Client: What stands out at this site on the heavy-metal-associated domain-containing protein from a Gemmatimonadaceae bacterium? Here are the starting sequences.

Target: MPRFVTVARIAGMRSVHCTRAVYTALASLEGVATVDVVIGQATIEHDGRATEPAIRGGVELAGYELLETSEERQRTLPLL

Nanobody binder: QVQLVESGGGLVRTGGSLRLSCAASGSVSSKSLFKWYRQAPGLQREWIATIFTKKYEHYASSVEGRFTGSRENEETVYLYLNNLEPEDTAVYYCEVIDVLEGRGYWGQGTQVTVSS

Folding the sequences together gives this model.
Amino acid sequence: MPRFVTVARIAGMRSVHCTRAVYTALASLEGVATVDVVIGQATIEHDGRATEPAIRGGVELAGYELLETSEERQRTLPLL
Amino acid sequence: QVQLVESGGGLVRTGGSLRLSCAASGSVSSKSLFKWYRQAPGLQREWIATIFTKKYEHYASSVEGRFTGSRENEETVYLYLNNLEPEDTAVYYCEVIDVLEGRGYWGQGTQVTVSS
Repeated sequence: MPRFVTVARIAGMRSVHCTRAVYTALASLEGVATVDVVIGQATIEHDGRATEPAIRGGVELAGYELLETSEERQRTLPLL
Repeated sequence: QVQLVESGGGLVRTGGSLRLSCAASGSVSSKSLFKWYRQAPGLQREWIATIFTKKYEHYASSVEGRFTGSRENEETVYLYLNNLEPEDTAVYYCEVIDVLEGRGYWGQGTQVTVSS
């Protein structure tokens, strides 16, 4: 039941290998429904528990630097 | 193959303290994080702490300020349980996630019992 989307900008990612470690670290955070990682950025759908300190811990573990996050409350339209 | 062993559980009175340890054997990469969970009888398993590195840790609100994790090295973490209350009675589990392999491993748990 994700209610938030957080976009994280990440320094130091140079190749697709970098995205796998970041993906695994962020996917392991509590309350995360989905993670999409590209070079320089991760997009995280979560229930509010993927806070900036938690995201920072995961990104730093993977070996990279968290530059900033922006979080938005998600509204999903019902079936049409 | 990674095996995790939790230890340090026991019986303690309200207000007491314990140190739990989680030790991984086998090949655990330098890019591994550890998580602590607990499960009381009849309840769902509850996440309580994540230890990313020696610098970065994240705690559930229910234990923040009373429980402190620490990372000894790549294979070993501790969880210091302070000011224990009967509601802290549970089996405590450790999980390691190797972010390079994309795999997680669980221990068998250690029992903590807090008496009034």

Consultant: A leucine on a target helix, L61, which the binder's L33 and T53 both rest against. Nearby, binder F52 and Y56 cover target G57, while binder V99 lies against target T24 and A25. Binder K35 forms a salt bridge with target E30 and a hydrogen bond to the backbone of target S28. Numbering is sequential along each chain, not by an antibody scheme. Every structure and change in binding here is computed, not measured.

Client: What does T53R in the binder's CDR2 do?

Consultant: It scores below the starting design. Arginine touches target L61 as threonine does, and binder Y56 gains a hydrogen bond to target E60. The contacts don't explain the drop, and threonine stays.

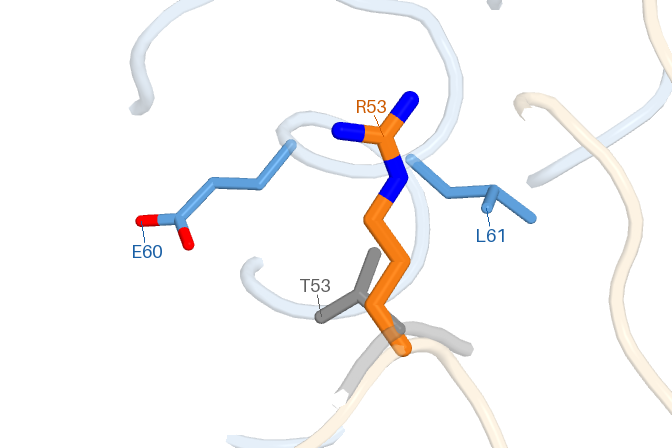
T53R near target E60 and L61, with the old side chain gray, the new one orange and target residues blue. These views use one predicted model apiece and draw its polar contacts as dashes; a bond that most other predictions lack is treated as absent in the text.

Client: And K31R, in CDR1?

Consultant: Predicted affinity holds steady. Arginine keeps lysine's contact with target A62 and adds a hydrogen bond to the backbone of target L61, but binder T53 loses its contact with that leucine. The two changes may cancel, and lysine stays.

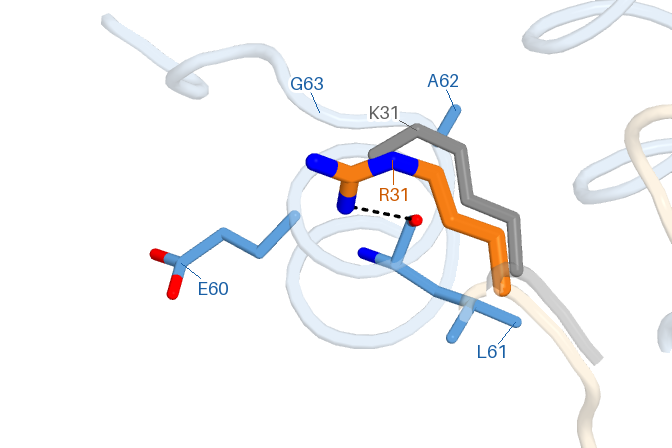
K31R with target E60, L61, A62 and G63.

Client: What about H58T+V99Y, in CDR2 and CDR3?

Consultant: This mutant scores far below the starting design. Histidine originally rests on target A54, and valine on target T24 and A25. With both replaced, no reliable bound structure emerges, and this pair alone can't tell us which swap is responsible.

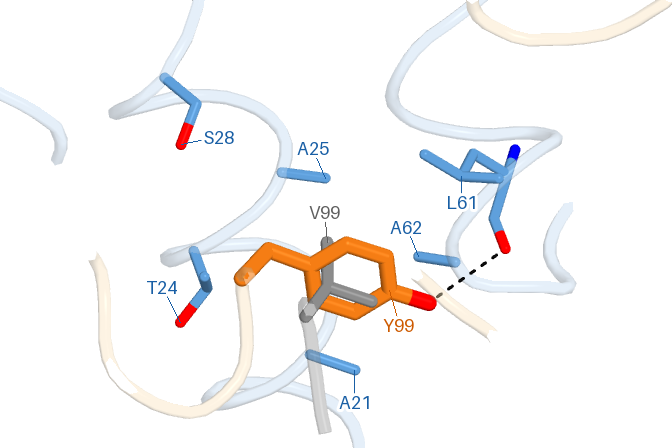
V99Y with target A21, T24, A25, S28, L61 and A62.

Client: Then V99Y by itself?

Consultant: Predicted affinity falls sharply, again without a trustworthy binding mode, so this swap is enough to do the damage. Valine sits against small helical residues of the target, where a tyrosine ring probably lacks room.

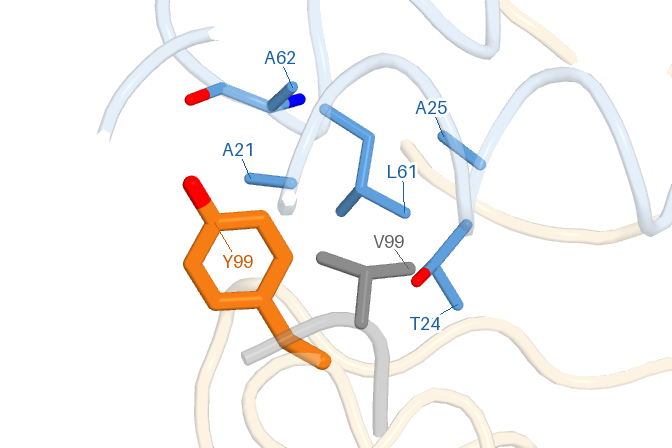
V99Y laid onto the earlier design's pose, with target A21, T24, A25, L61 and A62.

Client: How does Y56P+V99L fare?

Consultant: It scores far below the starting design, and its placement on the target is uncertain. Proline removes the ring lying across target R56, G57 and E60 and constrains the CDR2 backbone, while leucine reaches farther than valine. Either could spoil the fit.

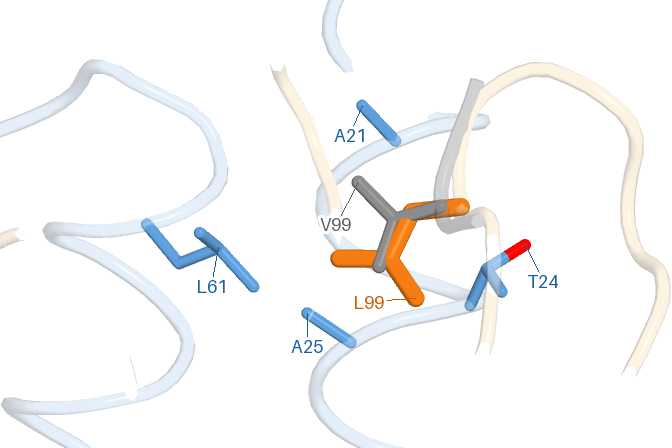
V99L laid onto the earlier design's pose, with target A21, T24, A25 and L61.

Client: What happens with S32A, in CDR1?

Consultant: Predicted affinity rises, making this the running best. Serine and alanine both only graze target L61, so the contacts offer no explanation. Removing the hydroxyl might help the loop settle.

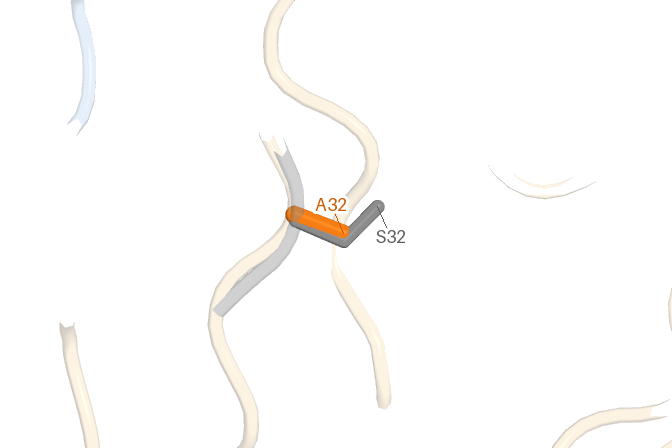
S32A, with no target residue close enough to be drawn.

Client: On that background, Y56N+L100A?

Consultant: The pair scores below the running best. Asparagine merely brushes target P53 and G57, giving up tyrosine's broad coverage, and alanine loses leucine's faint contact with target A21. Binder F52 and V99 pick up target L61, but F52 loses target A54 and binder T53 loses L61. The missing ring is a plausible cause, though neither swap is isolated.

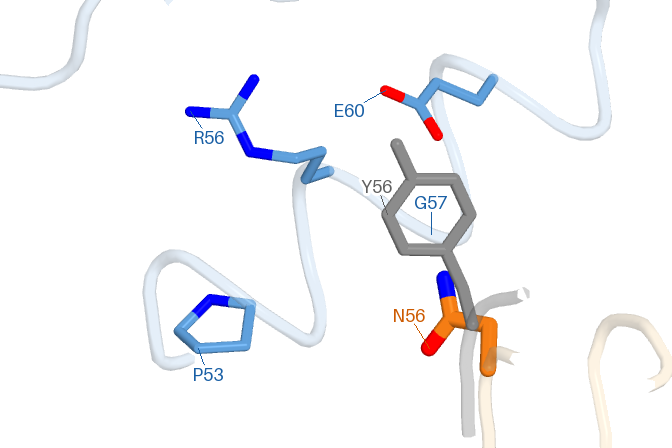
Y56N with target P53, R56, G57 and E60.

Client: What does G102S do in CDR3?

Consultant: It scores level with the running best. Glycine hardly reaches target T24, whereas serine hydrogen-bonds to it. Such a bond may only replace bonds to water, for little net gain, and the swap isn't kept.

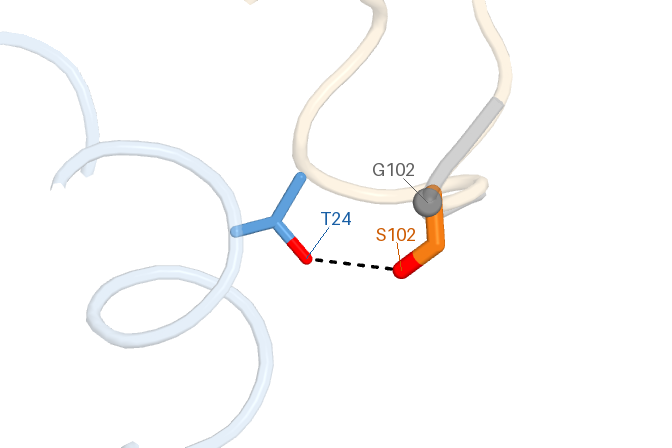
G102S with target T24.

Client: And I97T in the same loop?

Consultant: Predicted affinity falls. Both side chains lightly touch target T24 and S28, and binder K35 now also packs against S28. Those contacts don't account for the loss, but isoleucine's nonpolar bulk may support neighboring binder residues better than threonine can.

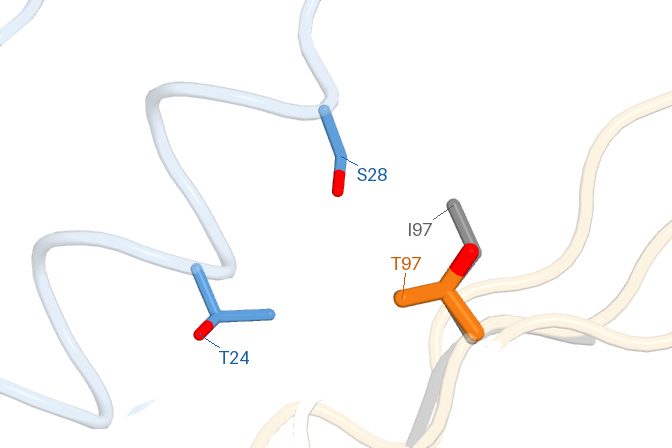
I97T with target T24 and S28.

Client: What about A32L?

Consultant: Predicted affinity is essentially unchanged. Leucine skims target L61 just as alanine does, and binder K31 loses its contact with target A62. The extra bulk seems to find nothing to fill, so alanine stays.

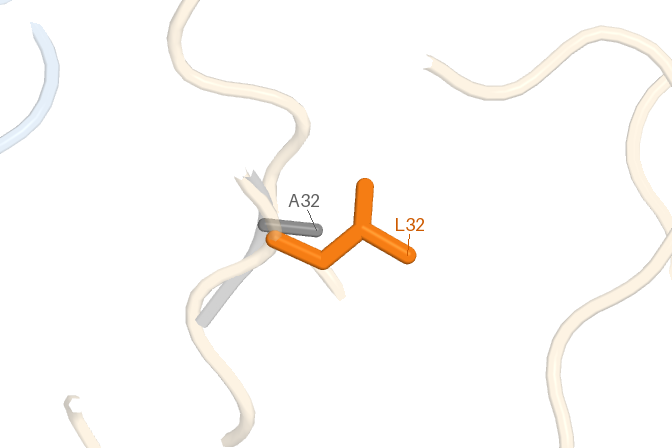
A32L, with no target residue near enough to be drawn.

Client: How about K35Y+F52I, in CDR1 and CDR2?

Consultant: That scores far below the running best, with no dependable model of the complex. Tyrosine can't reproduce lysine's salt bridge to target E30, and its backbone bond to target S28 is at risk too. Isoleucine lacks the flat ring that covers target L29, A54, G57 and G58, where the glycines allow a close approach. Both losses could matter, and I can't separate them.

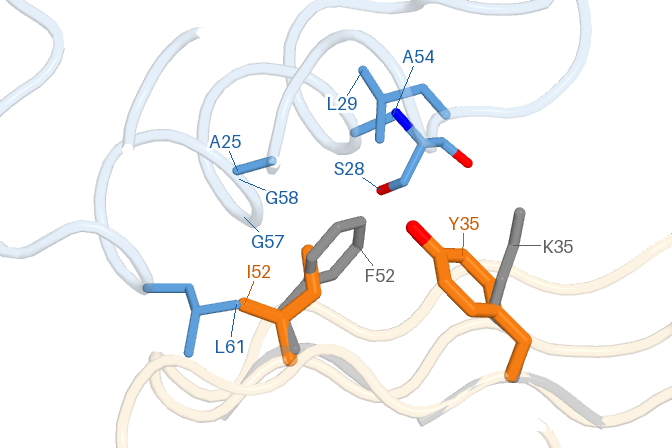
F52I and K35Y laid onto the earlier design's pose, with target A25, S28, L29, A54, G57, G58 and L61.

Client: What does L33I do in CDR1?

Consultant: Predicted affinity falls steeply. Isoleucine keeps leucine's contact with target L61 and adds target A25, but binder F52 loses target A54. Branching closer to the backbone may shift the surrounding packing, which would make shape matter even between side chains of equal size.

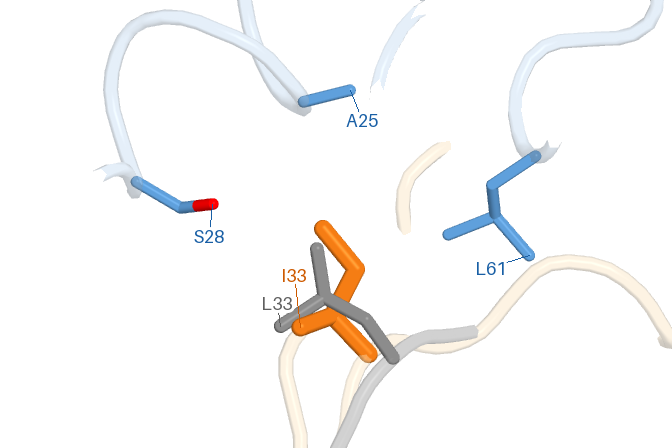
L33I with target A25, S28 and L61.

Client: And E57R, in the binder's CDR2?

Consultant: It scores above the running best and takes its place, carrying S32A along. Neither glutamate nor arginine touches the target consistently, though binder V99 now reaches target L61. The effect is presumably indirect, perhaps through loop position or a charge better suited to target E30 and E60.

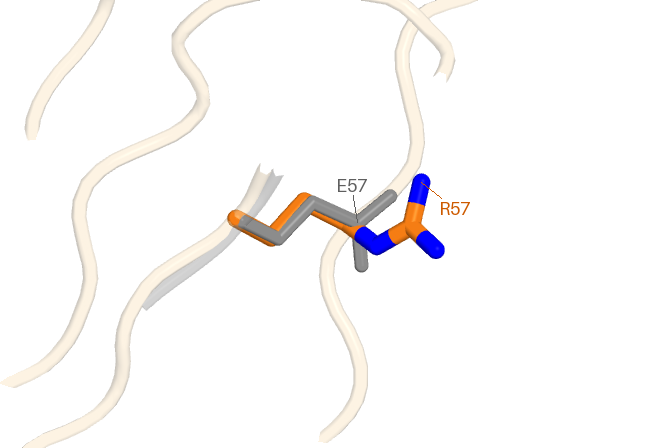
E57R, with no target residue close enough to be drawn.

Client: Next, A32S+V99T?

Consultant: Predicted affinity falls a long way, and the binding mode becomes uncertain. Position 32 returns to serine, which only grazes target L61 in the starting design. Threonine resembles valine in shape but brings a hydroxyl to where valine meets target T24, A25 and L61. I suspect the cost of burying that polar group, since serine 32 is compatible with the starting complex, but V99T isn't tested alone.

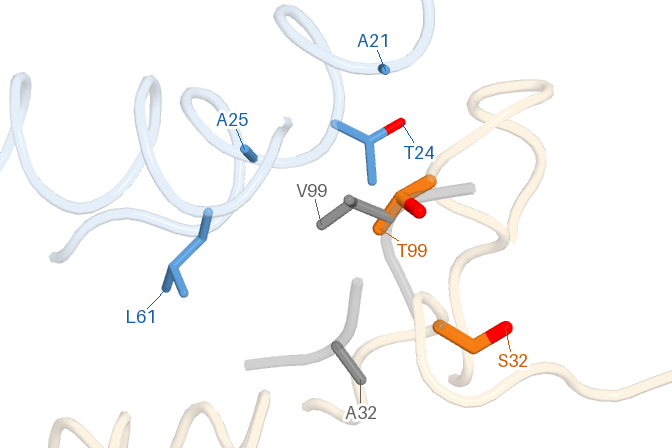
V99T and A32S with target A21, T24, A25 and L61.

Client: What comes of H58N+G102A?

Consultant: This mutant scores above the running best, and both swaps are kept. Asparagine touches target A54 more lightly than histidine does, and alanine, like glycine, just brushes target T24. The contacts don't explain the gain. Alanine might stiffen CDR3, but neither swap can claim the credit alone.

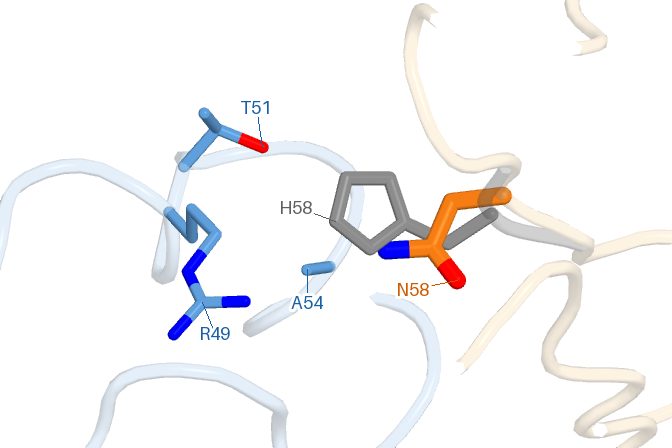
H58N with target R49, T51 and A54.

Client: And I97K?

Consultant: It scores far below the running best and yields no convincing bound arrangement. Isoleucine has only slight contact with target T24 and S28, yet both polar replacements do worse. That suggests a sheltered position where a charge is especially costly.

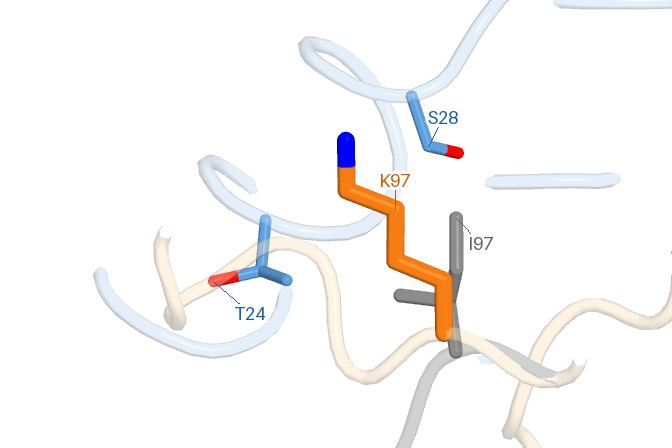
I97K laid onto the earlier design's pose, with target T24 and S28.

Client: Which design is best overall?

Consultant: The one with S32A+E57R+H58N+G102A. Its predicted affinity is far above the starting design's, and its interface is modelled with confidence.

Final binder: QVQLVESGGGLVRTGGSLRLSCAASGSVSSKALFKWYRQAPGLQREWIATIFTKKYRNYASSVEGRFTGSRENEETVYLYLNNLEPEDTAVYYCEVIDVLEARGYWGQGTQVTVSS

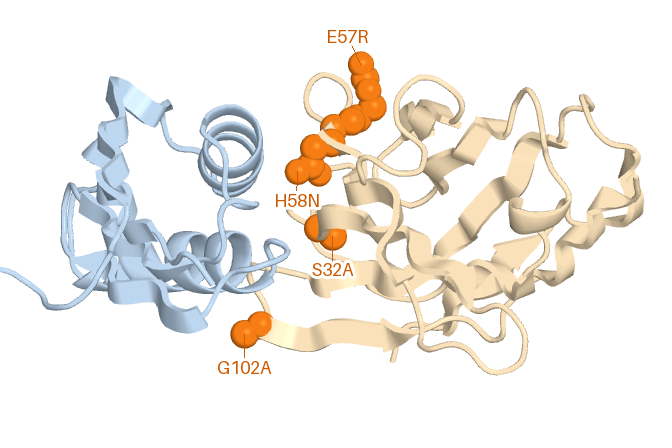
The whole final complex, with the target pale blue, the binder pale orange and side chains that differ from the start as orange spheres.

Client: So what does this target want from a binder?

Consultant: The predictions favor closely fitted, largely nonpolar packing around target L61, supplied by binder L33, T53 and V99, with K31 alongside. They favor aromatic rings at binder 52 and 56 over the glycine-containing helix, and lysine at binder 35 beside target S28 and E30, with binder W47 also against E30. Support for those rings and that lysine comes from contacts and paired swaps only.

The predicted gains come from the margins: alanine at binder 32, arginine at 57, and asparagine at 58 together with alanine at 102. The predictions argue against tyrosine at binder 99, isoleucine at 33, arginine at 53 and polar or charged residues at 97. Leucine and threonine at 99 are also suspect, and an added hydrogen bond is not in itself a reason to expect tighter binding.